# Antibody replacements against a Microbacterium multi-ubiquitin domain-containing protein

The target is a multi-ubiquitin domain-containing protein from Microbacterium, or possibly one domain of it: MSSTITEKVKNRVVSVTVNRKPVDLPDKHVTGRVIKESAIAQGVAIGLDFQLSEKKGAKFHPVADTDTITVQNGDEFRAVTGEDNS

The starting antibody Fv, numbered sequentially along each chain: VH: QVHLEESGGGLVKPGGSLRLSCVASGFTFSRYIMSWIRQAPGKGLEWLSYISPNGNFISNADSMKGRFTISRDNARSSLYLQVHSLRVEDTAVYYCARNDFSDGGPGLFIAHWGQGTLVTVSS VL: QSALTQPPSASGTPGQRVTISCSGSSSNIGVLGAHWYQQLPGTAPKLLIYSNNNRASGVPDRFSGSRSGTSASLAISGLRSEDEADYYCAALDVSRITLVFGTGTKVTVL

Co-folded model of the target and the binder:
Amino acid sequence: MSSTITEKVKNRVVSVTVNRKPVDLPDKHVTGRVIKESAIAQGVAIGLDFQLSEKKGAKFHPVADTDTITVQNGDEFRAVTGEDNS
Amino acid sequence: QVHLEESGGGLVKPGGSLRLSCVASGFTFSRYIMSWIRQAPGKGLEWLSYISPNGNFISNADSMKGRFTISRDNARSSLYLQVHSLRVEDTAVYYCARNDFSDGGPGLFIAHWGQGTLVTVSS
Amino acid sequence: QSALTQPPSASGTPGQRVTISCSGSSSNIGVLGAHWYQQLPGTAPKLLIYSNNNRASGVPDRFSGSRSGTSASLAISGLRSEDEADYYCAALDVSRITLVFGTGTKVTVL
Repeated sequence: MSSTITEKVKNRVVSVTVNRKPVDLPDKHVTGRVIKESAIAQGVAIGLDFQLSEKKGAKFHPVADTDTITVQNGDEFRAVTGEDNS
Repeated sequence: QVHLEESGGGLVKPGGSLRLSCVASGFTFSRYIMSWIRQAPGKGLEWLSYISPNGNFISNADSMKGRFTISRDNARSSLYLQVHSLRVEDTAVYYCARNDFSDGGPGLFIAHWGQGTLVTVSS
Repeated sequence: QSALTQPPSASGTPGQRVTISCSGSSSNIGVLGAHWYQQLPGTAPKLLIYSNNNRASGVPDRFSGSRSGTSASLAISGLRSEDEADYYCAALDVSRITLVFGTGTKVTVL
């Protein structure tokens, strides 16, 4: 009698950074919107209208609010206004 | 079946301390922001504090300054509120609560409440 | 520090429509919207509406919610005696990173 593989795999809390501040995410599969909302709730000074991007190697790649991405511990994100890139 | 069970309330004199506990079951406790809310008799709901899943971030209402400390023990699926220097106005039912996000939607909301534990501060 | 503002009471007869307002600000309802909780006498609160207009599981469709700008509204259509309760709105305030509840509205069924 086997249990399902999904019952054996326990999703761990994934801690990422947004603007260099730690943010705990509720799942490893999250939307860009959830990343921004989680960041706001955990003290990162951003707005929901900020542009989110994920660091992949040396560069940051945009993540739209509706994009579902898979994240890992230590993944780095940046959220900035669309009008101010400094 | 999410369940939250508060304990540790009771009768205490002004100036006393209590440690309130909440044991969670039916969900993966370590994934959720958890809150404490209180309600004085005949009064409205007052949010007190929440703590992030790993405990890296704590937010407190202004009214908690220096007297209440939230903490969690993920290995025991437990949430705590340490309350010091109790005053008569701290008399209330204290609720443990699980915060949820709507997938792709606005806001942090409270999907599940415990039944509360009564703290009575009286001389 | 700031609460969301609700009327202290509202009333209606069975079958009527009752609405409850919730006034917030650009730092709370205006950003992340509002949620609503029902508290029957002697019980813990329960989630009624989340994220402005989504009904929690088991909530009848005569309950509905909406948001306009920095304010939210709860409507109870077809008022029933079991709807006599206290109702609270709530939101995350992003300027202080705090959850805030409304002042509460007691609904009386006449």

Every structure and binding outcome below was predicted by computation, and none was measured.

Round 1. Heavy-chain P53K replaced a CDR-H2 proline that rested against target V13 and D24. Predicted affinity was much lower than for the starting design, which remained the incumbent. The variant could not be placed reliably on the target. Lysine might seem a natural partner for an aspartate, but the compact ring and backbone constraint of proline probably mattered more than charge.

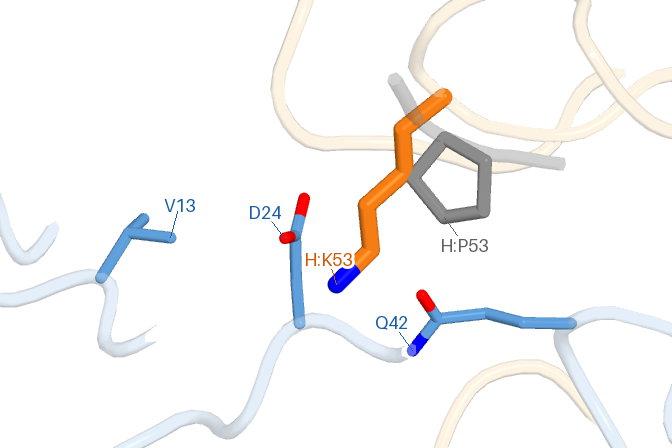
Heavy-chain P53K near target V13, D24 and Q42, with the old side chain gray, the new one orange and target residues blue. These views use one predicted model apiece and draw its polar contacts as dashes; the text follows the consensus of the predictions, so the two can differ.

Round 2. Heavy-chain F57Y added a hydroxyl to a CDR-H2 ring lying against target Q42 and G43. The replacement was expected to reduce affinity and was dropped. Tyrosine touched the same residues, so the contacts did not explain the loss. The hydroxyl may have been harder to solvate there without gaining a partner.

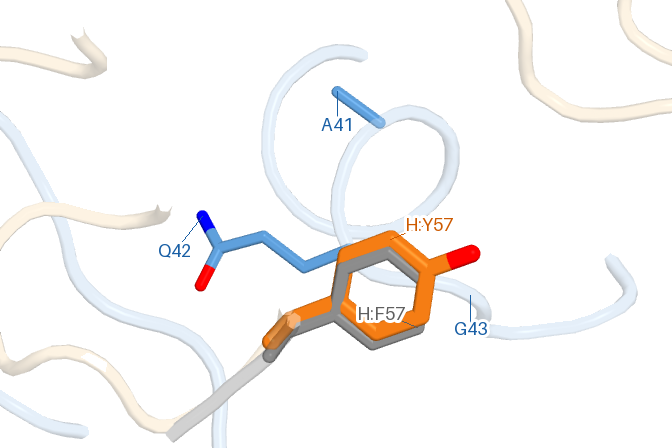
Heavy-chain F57Y beside target A41, Q42 and G43.

Round 3. Heavy-chain F57R/F101R exchanged two aromatic rings for arginines. The first had covered target Q42 and G43, while the second, in CDR-H3, had lain along target helix residues E37, S38 and A41. Predicted affinity fell sharply, and the pair was discarded. No dependable binding arrangement emerged. Flexible, charged side chains were probably poor substitutes for flat nonpolar surfaces, although neither replacement could be blamed individually.

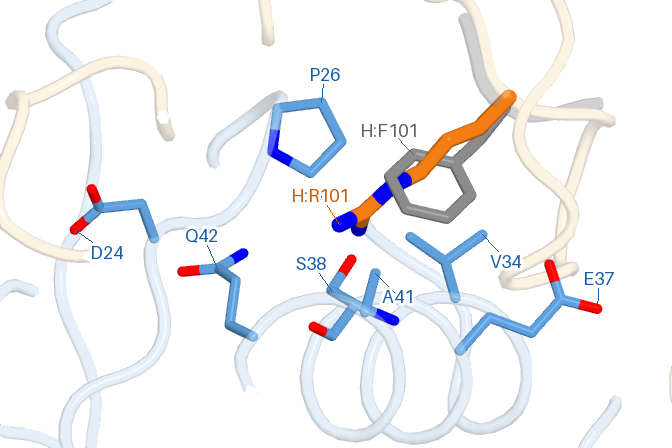
Heavy-chain F101R among target residues including E37, S38 and A41.

Round 4. Heavy-chain Y50G removed a CDR-H2 side chain that hydrogen-bonded to the backbone of target A41. The variant had far lower predicted affinity than the incumbent. Its position on the target was uncertain. Glycine offered neither the hydroxyl nor the ring that held it in place, which likely cost the antibody an anchor.

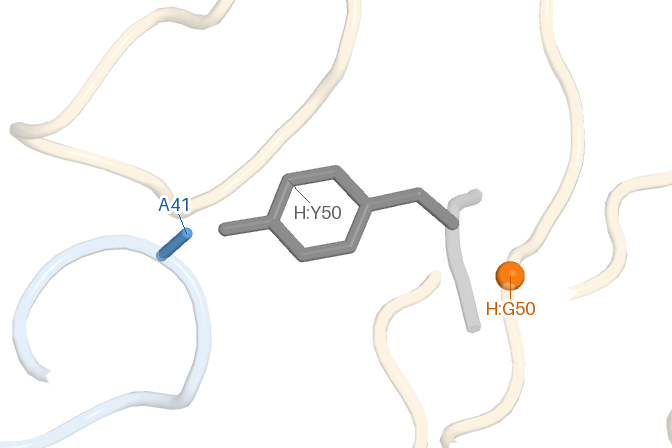
Heavy-chain Y50G with target A41.

Round 5. Heavy-chain Y50V put a small, branched hydrophobe in place of the same tyrosine and its bond to target A41. This was also expected to reduce affinity greatly, and Y50 stayed. Again the complex could not be modelled with confidence. Together, the two variants suggested that the position needed the reach and hydrogen bonding of tyrosine, which a little nonpolar bulk could not supply.

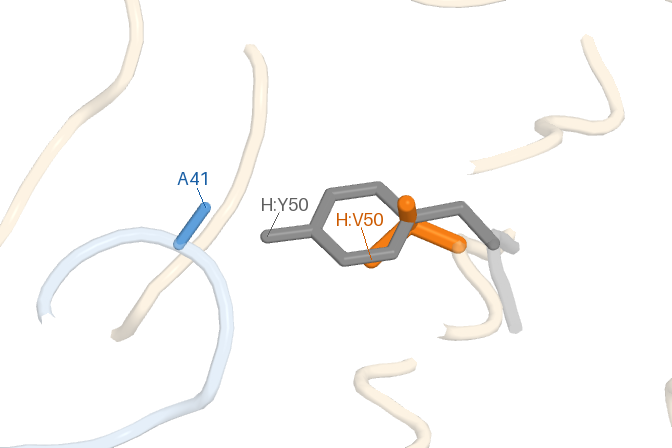
Heavy-chain Y50V with target A41.

Round 6. Heavy-chain P53E/D103H changed the proline against target V13 and D24, along with a CDR-H3 aspartate that only grazed target T31. Predicted affinity was much lower, and neither replacement was kept. The model settled on no convincing complex. Glutamate could have repelled target D24, but lysine had also fared badly, making loss of the proline the simpler explanation. The histidine's share was unknown.

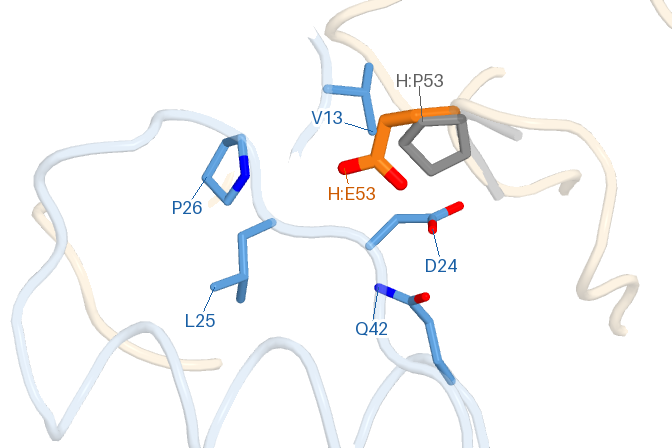
Heavy-chain P53E near target V13, D24 and P26.

Round 7. Heavy-chain S30M/N54W enlarged a CDR-H1 serine at the edge of target V13 and a CDR-H2 asparagine that touched target V13 and D24. The asparagine had hydrogen-bonded to D24 through both backbone and side chain. The pair was expected to reduce affinity and was set aside. Methionine packed against target V13, and heavy-chain R31 gained a bond to the backbone of target P26. Tryptophan kept the packing and the backbone bond but lost the side-chain bond to D24, a loss that may have outweighed the gains.

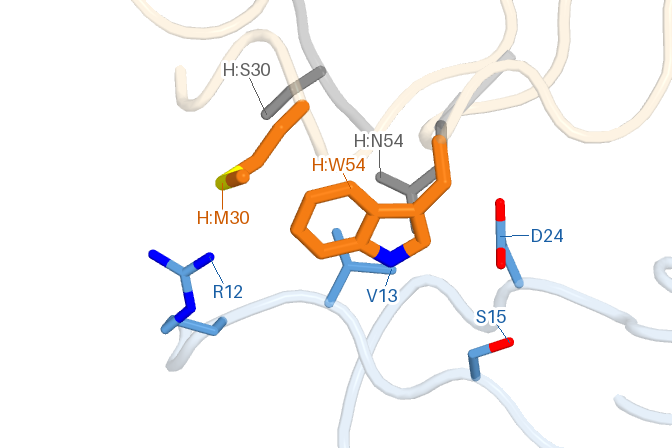
Heavy-chain S30M/N54W near target R12, V13 and D24.

Round 8. Heavy-chain S52V/F101M altered a CDR-H2 serine against target Q42 and the phenylalanine along target E37, S38 and A41. Predicted affinity came out lower than the incumbent's. Valine still touched target Q42, whereas methionine lay against target P26 instead of the helix. Losing the ring's coverage of the helix was a plausible cause, though the valine may have contributed.

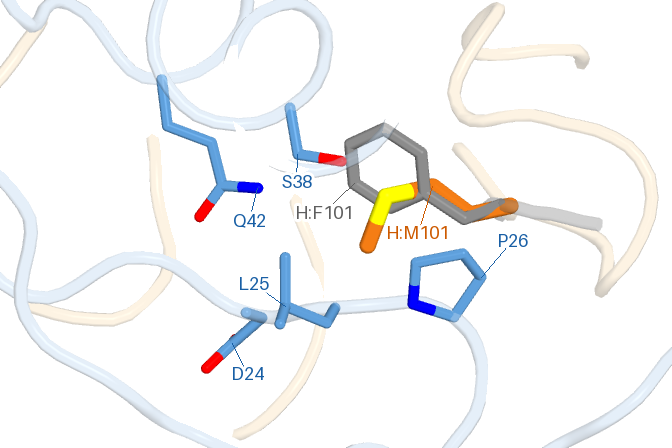
Heavy-chain F101M near target P26, S38 and Q42.

Round 9. Heavy-chain G104L and light-chain L99Q changed positions in CDR-H3 and CDR-L3 that had no persistent contact with the target. Predicted affinity was higher, and this variant became the incumbent. Neither new side chain made steady contact either, but heavy-chain F101 now packed against target V34, and heavy-chain D103 hydrogen-bonded to target T31. The benefit was probably indirect, through the seating of CDR-H3, and could not be assigned to either replacement alone.

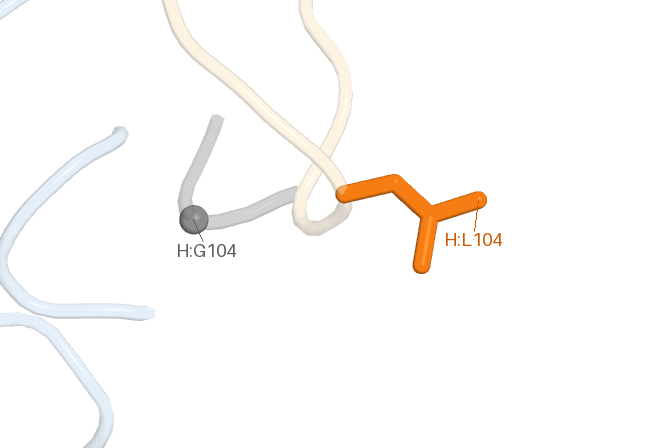
Heavy-chain G104L, with no target residue close enough to be drawn.

Round 10. Light-chain L92F substituted an aromatic ring for a CDR-L3 leucine that touched target A41. It was expected to enhance affinity and was carried forward with the previous pair. Phenylalanine contacted the same alanine and found no new partner. Its broader face may have covered that small nonpolar side chain more completely.

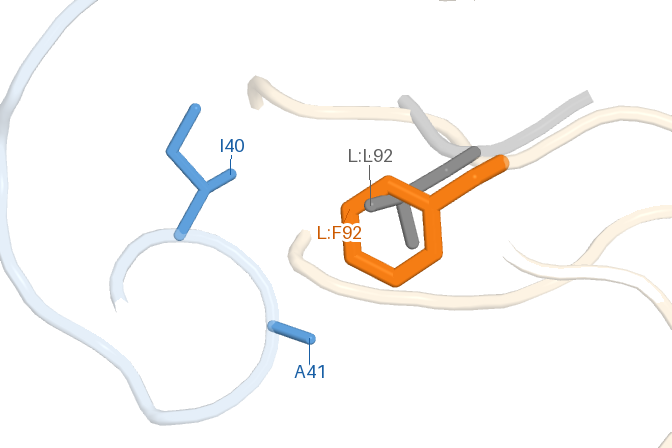
Light-chain L92F beside target I40 and A41.

Round 11. Heavy-chain G105M added a long side chain at a CDR-H3 glycine that brushed target R33. Predicted affinity dropped far below the incumbent's. Methionine made only glancing contact with target E37, and heavy-chain Y50 lost its packing against target A41. The loop may have needed the small size or backbone freedom of glycine to seat the surrounding interface.

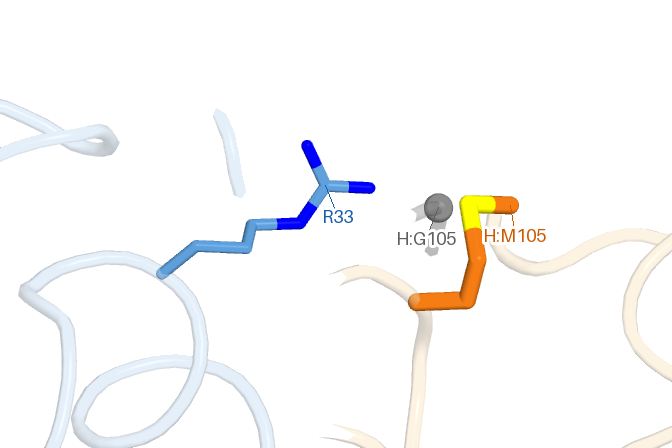
Heavy-chain G105M near target R33.

Round 12. Heavy-chain I33Y/D103S replaced a CDR-H1 isoleucine in marginal contact with target A41 and the aspartate now bonded to target T31. A large reduction in affinity was predicted, so the incumbent stood. The antibody bound in a different orientation, with tyrosine against target A41 and serine just reaching target D49. Crowding around A41, loss of the T31 bond, or both could have displaced it.

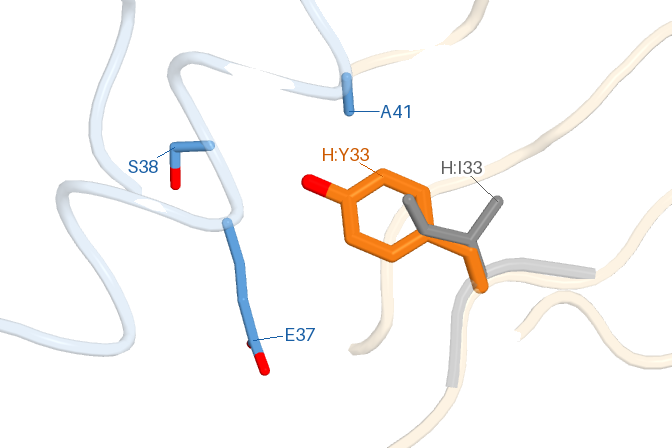
Heavy-chain I33Y near target E37, S38 and A41.

Round 13. Heavy-chain G107N changed a CDR-H3 glycine whose backbone hydrogen-bonded to target E37. The replacement was expected to reduce affinity severely and was not retained. No trustworthy placement was found. Although asparagine can form hydrogen bonds, its side chain may have obstructed the close approach that the backbone bond required.

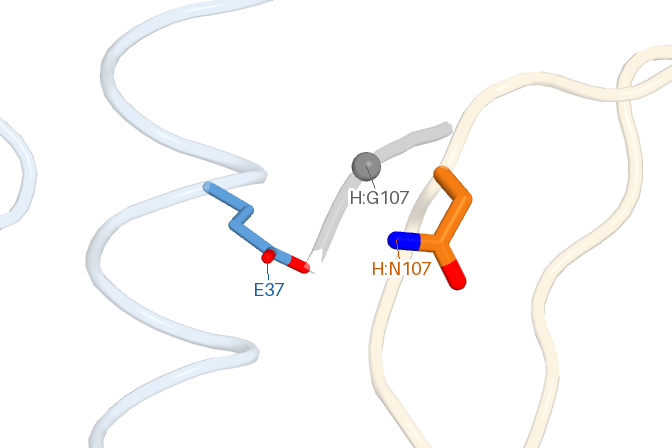
Heavy-chain G107N with target E37.

Round 14. Light-chain L32P/V94F changed a CDR-L1 leucine against target E37 and L48 and a CDR-L3 valine against target I40. Predicted affinity was far lower, and both replacements were dropped. The antibody shifted on the target. Phenylalanine spread across target E37, I40 and L48, while proline scarcely reached E37. The larger ring may have intruded on the leucine's space, or proline may have distorted its loop.

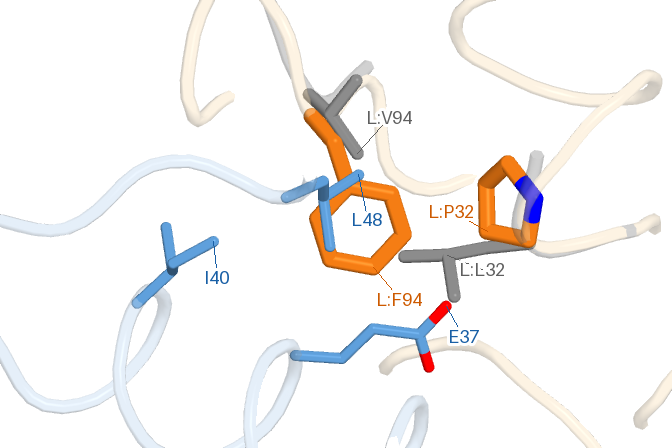
Light-chain L32P/V94F near target E37, I40 and L48.

Round 15. Heavy-chain F57L put an aliphatic side chain in place of the ring over target Q42 and G43. Predicted affinity fell steeply, leaving the incumbent unchanged. The variant had no well-defined position on the target. Considered with the tyrosine and arginine variants, this suggested a need for a flat, unsubstituted ring, which can lie close to the backbone exposed at a glycine.

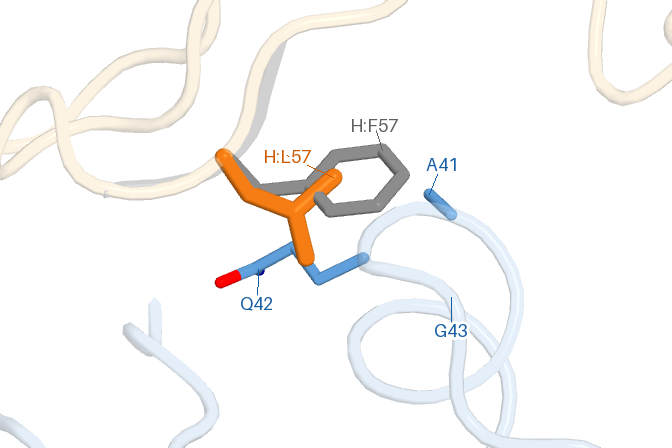
Heavy-chain F57L beside target A41, Q42 and G43.

Round 16. Light-chain L32N swapped the leucine against target E37 and L48 for a polar residue of similar size. It was expected to reduce affinity, and the leucine was kept. Asparagine retained only a faint contact with target L48. Like the earlier proline, it failed to reproduce the leucine's packing, which pointed to a need for nonpolar reach.

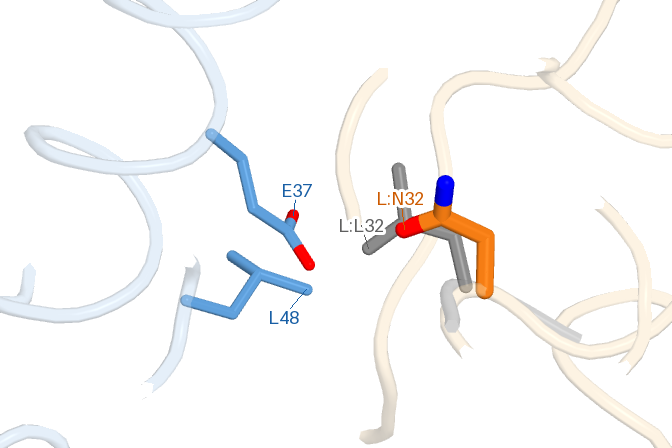
Light-chain L32N near target E37 and L48.

Round 17. Heavy-chain P53I introduced a branched hydrophobe at the proline, which in the incumbent rested on target D24. The variant's predicted affinity was much lower. Isoleucine packed against target V13 and L25, but heavy-chain N54 lost its backbone bond to target D24, and light-chain I97 lost contact with target A41. With positive, negative and nonpolar substitutes all faring poorly, the proline's likely role was to hold CDR-H2 in shape.

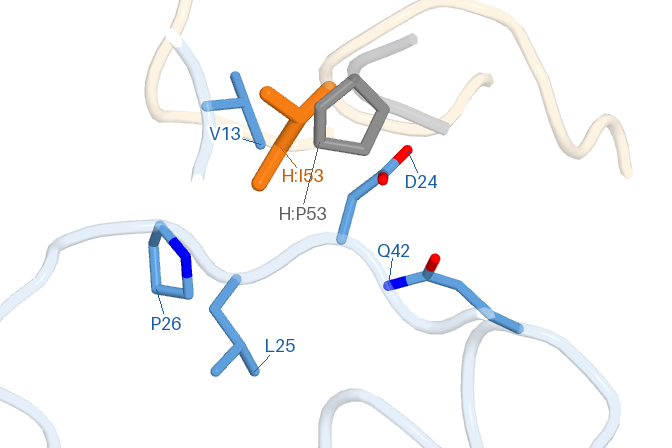
Heavy-chain P53I near target V13, D24 and L25.

Round 18. Heavy-chain N54S shortened the asparagine that packed against target D24 and bonded to it through backbone and side chain. Predicted affinity was higher, and the replacement was adopted. Serine preserved both kinds of bond and touched target V13, while heavy-chain R31 gained packing against target V14. Unlike tryptophan, the small hydroxyl side chain still bonded to D24, and it may have let the neighbouring loops settle closer.

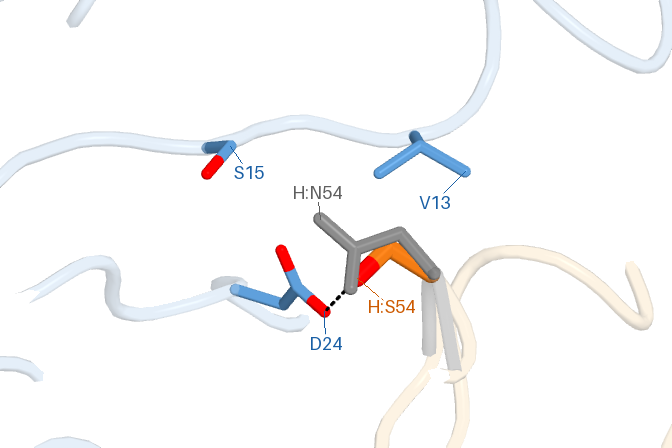
Heavy-chain N54S near target V13, S15 and D24.

The best design overall carried heavy-chain N54S/G104L and light-chain L92F/L99Q. Its predicted affinity was much higher than that of the starting design, and its interface was modelled with confidence.

Final sequence: VH: QVHLEESGGGLVKPGGSLRLSCVASGFTFSRYIMSWIRQAPGKGLEWLSYISPSGNFISNADSMKGRFTISRDNARSSLYLQVHSLRVEDTAVYYCARNDFSDLGPGLFIAHWGQGTLVTVSS VL: QSALTQPPSASGTPGQRVTISCSGSSSNIGVLGAHWYQQLPGTAPKLLIYSNNNRASGVPDRFSGSRSGTSASLAISGLRSEDEADYYCAAFDVSRITQVFGTGTKVTVL

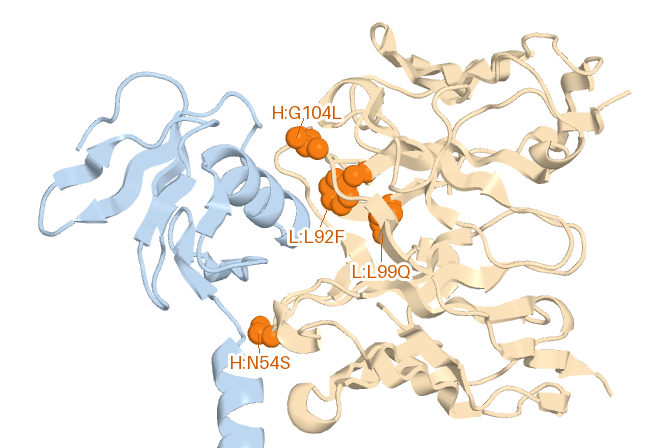
The whole final complex, with the target pale blue, the antibody pale orange and side chains that differ from the start shown as orange spheres.

On the target's helix, the predictions favored close packing supported by hydrogen bonds. Target A41 was met by light-chain F92 and I97, with heavy-chain Y50 bonding to its backbone. Heavy-chain F101 covered target V34, E37 and S38, and heavy-chain F57 covered target Q42 and G43. Alongside these rings, aliphatic light-chain L32 and V94 suited target L48 and I40, respectively.

At target D24, the predictions favored small hydrogen-bond donors around a rigid proline, supplied by heavy-chain S52, P53 and S54. Heavy-chain D103 bonded to target T31 and R33, and the backbone of heavy-chain G107 bonded to target E37. Heavy-chain R31, which was never varied, formed a salt bridge with target D27 and contacted target R12, V14 and P26.

The predictions disfavored replacing heavy-chain Y50, P53 or F57, adding side chains at heavy-chain G105 or G107, and making light-chain L32 polar. Variants lacking heavy-chain F101 or D103 also fared worse, though always alongside another replacement. Overall, the modelled target favored a binder that kept its aromatic anchors and loop-shaping residues, with a small polar side chain at D24 and a broad nonpolar face against A41.